Side-chain changes in a minibinder directed at a universal stress protein

The target was a universal stress protein from an unclassified Kineosporia, with the sequence: MSENAAVRPVTTSIVVVGVDDTESSRRALAWAAQEAVRRGATLQVVTAWTWDAAEGAPLAAVDPGTLMEIAEETQSKAVDEIVGAMAEPPVVAREVVRATAAEALVEASRHADLVVVGTHGRGPVRSVLLGSVSQSVIKHSECPVVVMPPVHSHESRSEDVALSEG

The starting design was a 77-residue minibinder: EIRARLLPGGILQITIYDDGIHLELYIPLRRLRRRPTSFSFRSVDDDGREKTFTLRVAALDDDDDDTLTYAVIVEAQ

Folding the sequences together gives this model.
Amino acid sequence: MSENAAVRPVTTSIVVVGVDDTESSRRALAWAAQEAVRRGATLQVVTAWTWDAAEGAPLAAVDPGTLMEIAEETQSKAVDEIVGAMAEPPVVAREVVRATAAEALVEASRHADLVVVGTHGRGPVRSVLLGSVSQSVIKHSECPVVVMPPVHSHESRSEDVALSEG
Amino acid sequence: EIRARLLPGGILQITIYDDGIHLELYIPLRRLRRRPTSFSFRSVDDDGREKTFTLRVAALDDDDDDTLTYAVIVEAQ
Repeated sequence: MSENAAVRPVTTSIVVVGVDDTESSRRALAWAAQEAVRRGATLQVVTAWTWDAAEGAPLAAVDPGTLMEIAEETQSKAVDEIVGAMAEPPVVAREVVRATAAEALVEASRHADLVVVGTHGRGPVRSVLLGSVSQSVIKHSECPVVVMPPVHSHESRSEDVALSEG
Repeated sequence: EIRARLLPGGILQITIYDDGIHLELYIPLRRLRRRPTSFSFRSVDDDGREKTFTLRVAALDDDDDDTLTYAVIVEAQ
């Protein structure tokens, strides 16, 4: 079980969810919180922020401390509204991380049973309209990823499960 | 309504459409190579009832270099 290099796996059931200021991430949070309760898992809520000196340094209103506080506020609001409304909420572990959202979520996937993300796309008819974060997480995650697609349209297709068709 | 697809990069996509439930699950195959896996997840349908989906995925043939066949069984309650 032990690996080299200070890796110490802990048998903890963890559901990770990415949260930002979007409605799809709030739907993802709500779903992940219920799933964590069903599993008896800890809900790890991850919100990422980045500061790039080339992007924001010239303006005095944008500094790393402000960006971190905005991320913390965004996360706290979502968690309070959604998890705080639950009669039996899960155990919540909150993280605000200086990283891209994809980097933070991929790293969290190394120790999680499930990662939940929202999407910024429109209906998944012919092409999947995933945001760049969800696409990167899907590609690099070390655990299964659930994506909460938009629910504006309920067009579903009937189809038997088929795998490996010639 | 349940669909399974194998995507480039070794990702198994499971899509579920059921009475207002739209979920997409992506499973990296490197996780499956070690062992067949089974897990469940839940969602709420249009009537407010919880539905449980149990997924079982197993490799059927691991002989040839570049070809691997998977069986996917998804049960909905």

The site centred on a target strand whose Val145 and Val147 formed backbone hydrogen bonds with Tyr26 and Glu24 in the binder's third strand. Around this pairing, the binder lay against target Ile138, Cys143, Pro144 and Pro149, while its fourth and fifth strands reached a target helix bearing Trp31 and Arg38. All binding outcomes were computed from predicted structures, and neither was measured.

Round 1 introduced I21V/L23M/F39I, which was predicted to bind far more strongly than the starting design. In the third strand, Leu23 had only grazed the target, whereas Met23 settled against target Trp31 and Met148. In the fourth, Phe39 had brushed target Pro144, whereas Ile39 engaged target Trp31, Leu114 and Val146. Loop residue Val21 gained marginal contacts, and the binder shifted, adding a backbone hydrogen bond from its Ser40 to target Trp31. Flexible methionine and compact isoleucine plausibly fitted this hydrophobic patch better, although no change was tested alone. All three were carried forward.

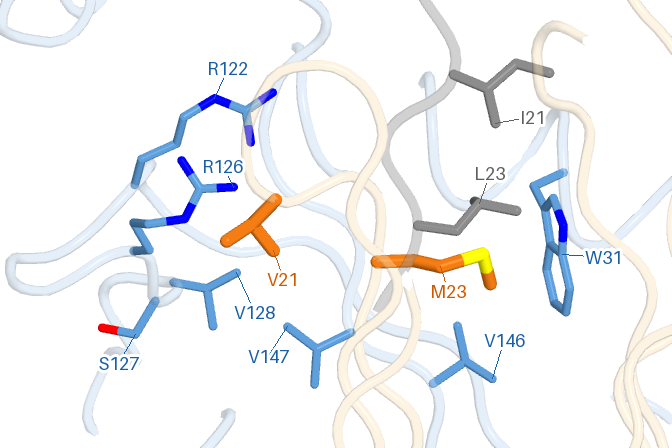
L23M and I21V near target Trp31, Val128 and Val146, with old side chains in gray, new ones in orange and target residues in blue. Throughout, dashed lines are the polar contacts of just the one model drawn; a bond that most other predictions lack is treated as absent in the text.

In round 2, D19N/T37F brought a large loss in predicted affinity relative to the best design so far. Asn19 gave up the faint contacts of loop residue Asp19 with target Ser156 and Glu159. In the fourth strand, Phe37 rested on target Pro144 as threonine had, but the binder moved and its Arg35 lost a salt bridge to target Asp113. The ring may have been too bulky for this position.

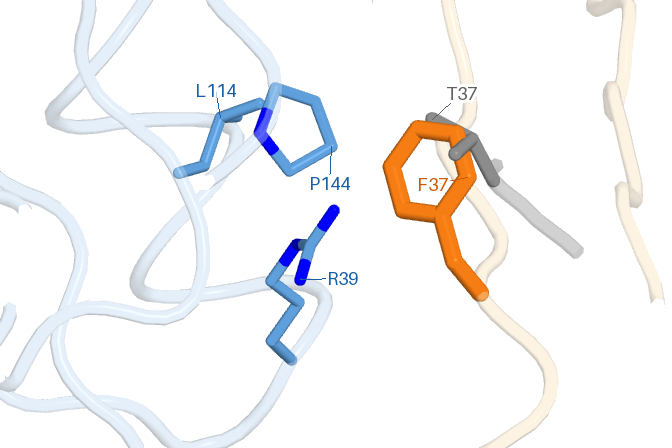
T37F beside target Arg39, Leu114 and Pro144.

The H22Y/L29H/R42E form of round 3 was modelled to grip the target about as tightly as the best design so far. Third-strand Tyr22 gained a backbone hydrogen bond to target Arg27, fourth-strand Glu42 formed a new salt bridge with target Arg38, and position 29 in the binder's helix remained out of contact. Binder Ile39, however, lost its packing against target Val146, which perhaps offset the polar gains. The changes were not kept.

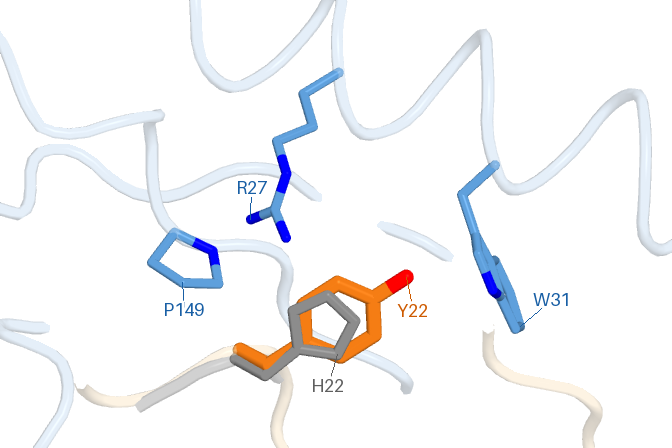
H22Y with target Arg27, Trp31 and Pro149.

Round 4 tested M23R/R31F, a large downgrade to predicted binding. Arg23 merely skimmed target Trp31 and Met148, against which methionine had packed. In the binder's helix, Phe31 stayed against target Cys143 and Pro144 but lacked arginine's hydrogen bond to the backbone of target Glu142. Placing a charge on the hydrophobic patch was a likely cost, though the two effects could not be separated.

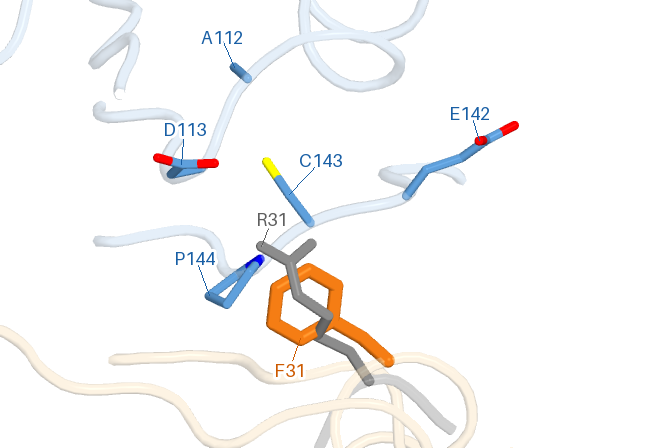
R31F near target Glu142, Cys143 and Pro144.

When Y17D/Q77L was introduced in round 5, the computed verdict for binding was essentially no change. Second-strand position 17 had no stable contact as either tyrosine or aspartate, and terminal Leu77 lost only glutamine's glancing contact with target Arg38. Both positions appeared peripheral, and the round 1 design was retained.

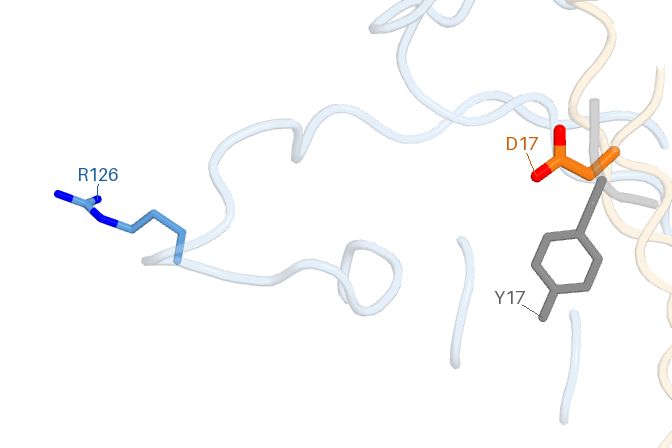
Y17D shown with target Arg126.

Against the best design so far, the M23F/Q77E variant of round 6 was predicted to be the weaker binder. Phe23 lay against target Val146, Met148 and Pro149 but no longer against Trp31, and the shifted binder lost the salt bridge from its Arg35 to target Asp113. Glu77 made no lasting contact. Since replacing Gln77 had been tolerated before, Phe23 was the likelier cause, suggesting that hydrophobicity alone was insufficient there.

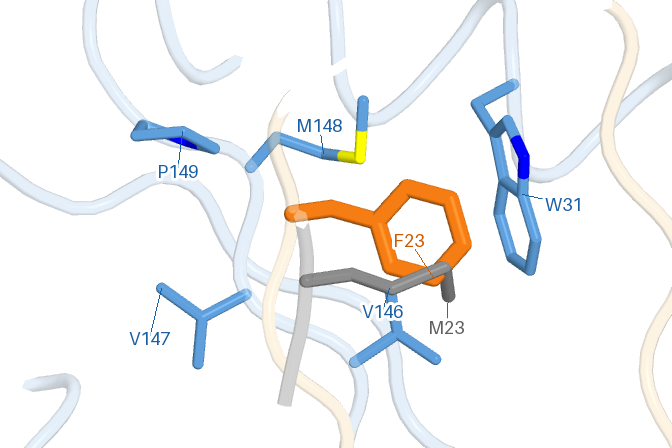
M23F among target Trp31, Val146, Met148 and Pro149.

After I11L/S38D/F41D in round 7, the binder showed a loss in predicted affinity. Second-strand Leu11 only grazed target Ile138, where isoleucine had sat snugly. In the fourth strand, Asp38 preserved serine's backbone hydrogen bond to target Arg39, and Asp41 replaced a slight contact with target Trp31 by a hydrogen bond. Binder Ile39 also came away from target Val146. Looser packing, or new charges beside a nonpolar surface, may have outweighed the added bond.

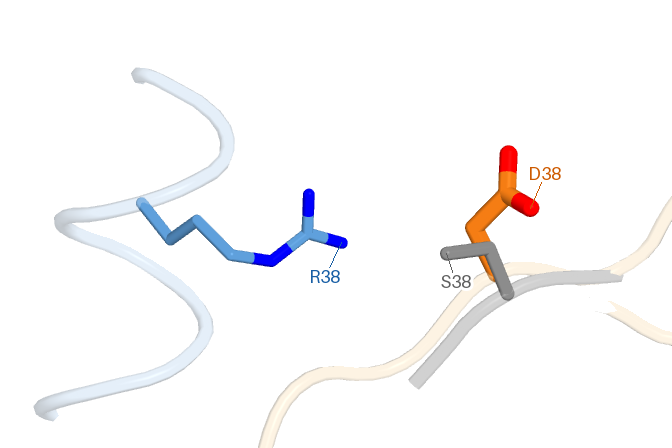
S38D beside target Arg38.

In round 8, the P28V/I39L form was expected to hold the target far less tightly. Third-strand Pro28 had rested on target Cys143, whereas Val28 only brushed target Ile138. Leu39 retained target Trp31 but lost Leu114 and Val146, and the binder was displaced. Because leucine and isoleucine are isomers, this pointed to side-chain shape at position 39, although removing the rigid proline could have mattered as much.

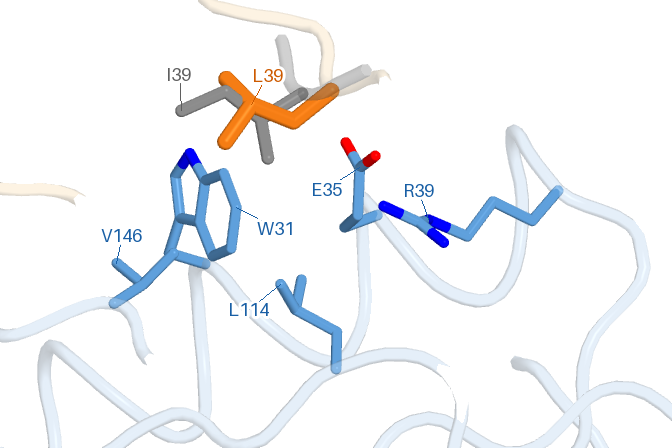
I39L among target Trp31, Leu114 and Val146.

Round 9 tested T37V/T54R, an upgrade to predicted binding. Fifth-strand Thr54 had made no stable contact, but the longer Arg54 formed a salt bridge with target Glu35, despite the like charge of target Arg39 nearby. Val37 stayed on target Pro144, offering threonine's shape without its hydroxyl. Either change could have supplied the gain. The binder shifted and its Arg31 lost contacts with target Glu142 and Cys143, suggesting that these were dispensable. This variant became the best design so far.

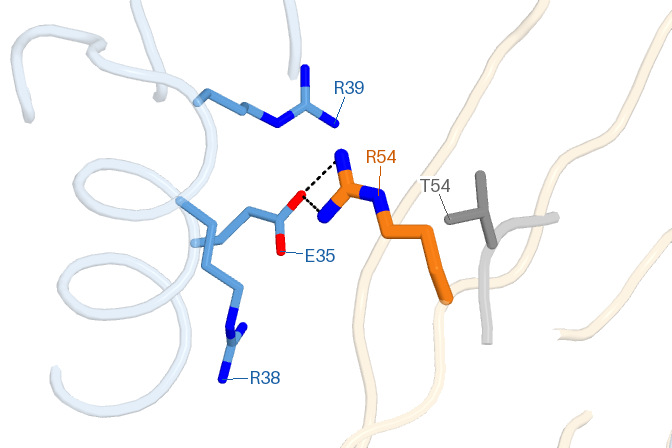
T54R near target Glu35, Arg38 and Arg39.

With H22Y/T52V in round 10, the computed verdict was no appreciable change from the round 9 design. Tyr22, like histidine, touched the target only lightly around Pro149. Fifth-strand Val52 packed against target Arg38, which threonine had just reached, and the binder's position altered. The closer contact brought no evident benefit, and neither change was kept.

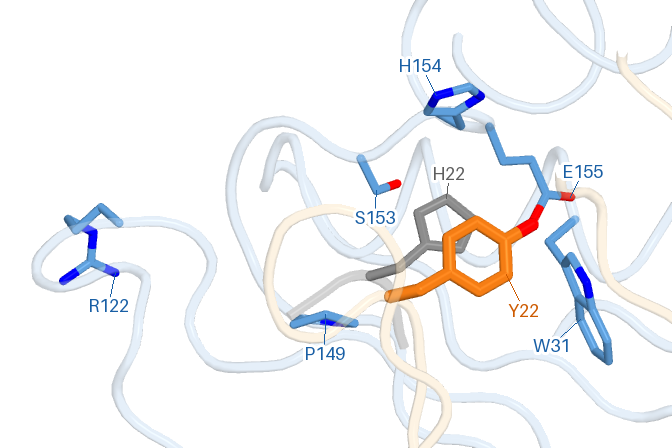
H22Y with target Arg122, Pro149 and His154.

The H22Y/R42E variant of round 11 was predicted to bind about as well as the best design so far. Tyr22 lay against target Arg27 and formed a backbone hydrogen bond with it, while Glu42 made faint contacts with target Gln34 and Arg38 where arginine had made no stable ones. As in round 3, extra contacts at these positions seemed to add little, and the variant was set aside.

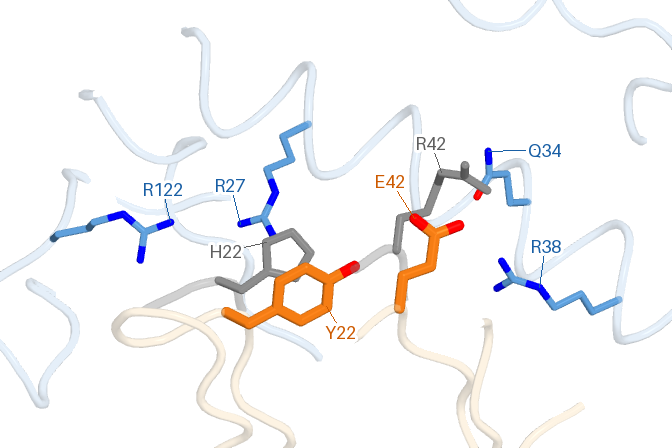
H22Y and R42E with target Arg27, Gln34 and Arg38.

In round 12, R35A/E75A left predicted affinity on a par with the best design so far. Ala35 removed a by then marginal contact between a binder loop and target Asp113, and sixth-strand position 75 engaged nothing before or after. Neither charge appeared necessary, but the alanines were not adopted.

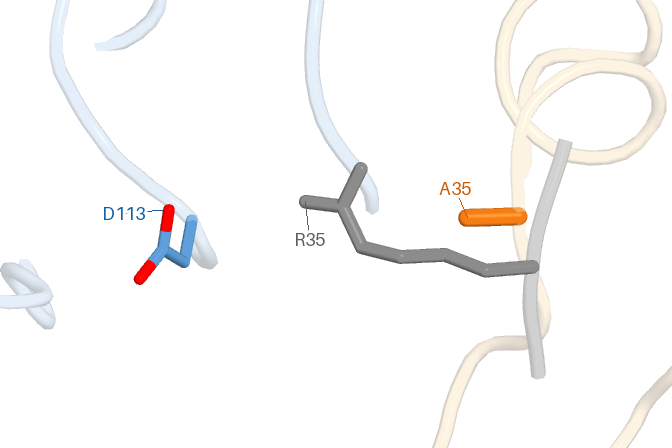
R35A shown with target Asp113.

The T67D/I73T form of round 13 was modelled to grip about as tightly as the best design so far. Neither loop position 67 nor sixth-strand position 73 had a persistent target contact in either form, which probably explained the indifference. The round 9 design remained in place.

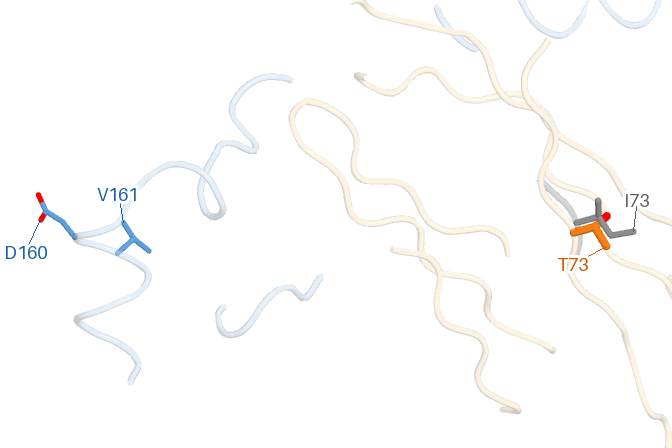
I73T shown with target Asp160 and Val161.

Round 14 introduced E1A/L25E, a large downgrade to predicted binding. The variant could not be placed reliably on the target, so its contacts were unknown. Previously, binder Glu1 had made no stable contact, while third-strand Leu25 had lightly touched target Leu114, Pro144, Val145 and Val146. Burying a carboxylate among these nonpolar residues would be costly, making L25E the more plausible cause.

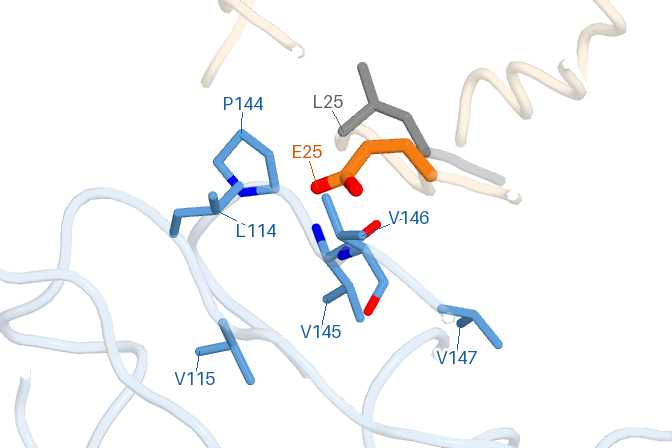
L25E laid onto the earlier design's pose, near target Leu114, Pro144 and Val146.

When Y26M/T69K was introduced in round 15, the computed verdict for binding was severe impairment. Met26 preserved the backbone pairing with target Val145 and the contact with target Ile138, but lost tyrosine's packing against target Val147. The binder shifted, and its Glu24 left target Val128, while loop position 69 remained out of contact. The broad aromatic ring probably helped to seat the paired strand, and new hydrogen bonds from binder His22 to target Arg27 did not compensate.

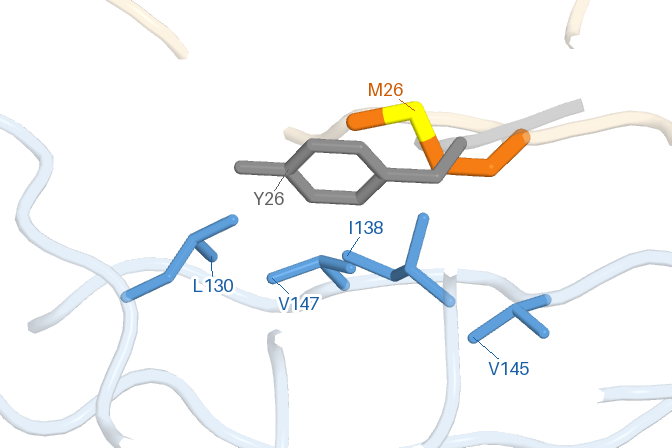
Y26M among target Leu130, Ile138, Val145 and Val147.

The best design overall was that of round 9, which carried I21V/L23M/T37V/F39I/T54R and was predicted to bind far better than the start, with a confidently modelled interface. Its sequence was: EIRARLLPGGILQITIYDDGVHMELYIPLRRLRRRPVSISFRSVDDDGREKTFRLRVAALDDDDDDTLTYAVIVEAQ

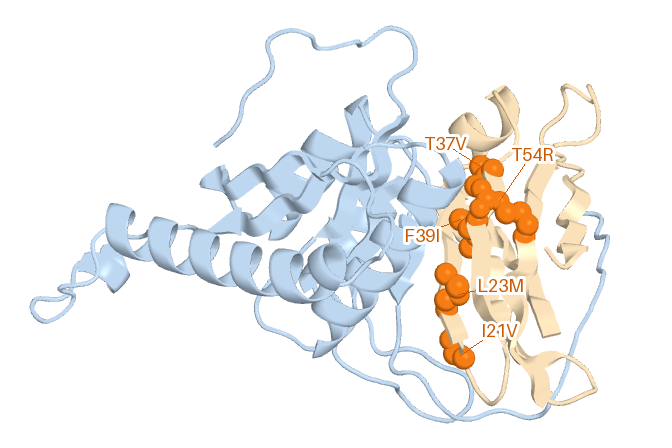
The final complex, with the target in pale blue, the binder in pale orange and side chains differing from the start as orange spheres.

Taken together, the predictions favored a binder that paired its backbone at positions 24 and 26 with target Val147 and Val145 and surrounded that pairing with well-fitted hydrophobic side chains. These were tyrosine at 26 across target Ile138 and Val147, methionine at 23 against target Trp31 and Met148, and isoleucine at 39 against target Trp31, Leu114 and Val146. The favored design also kept Ile11, Leu25 and Pro28, with a small branched residue at 37 on target Pro144 and arginine at 54 reaching target Glu35. Because changes came in groups, each preference remained an inference. The predictions disfavored variants with charge at binder positions 23 or 25, phenylalanine at 23 or 37, leucine at 11 or 39, or methionine in place of the ring at 26, and gave little reward for extra contacts at the periphery.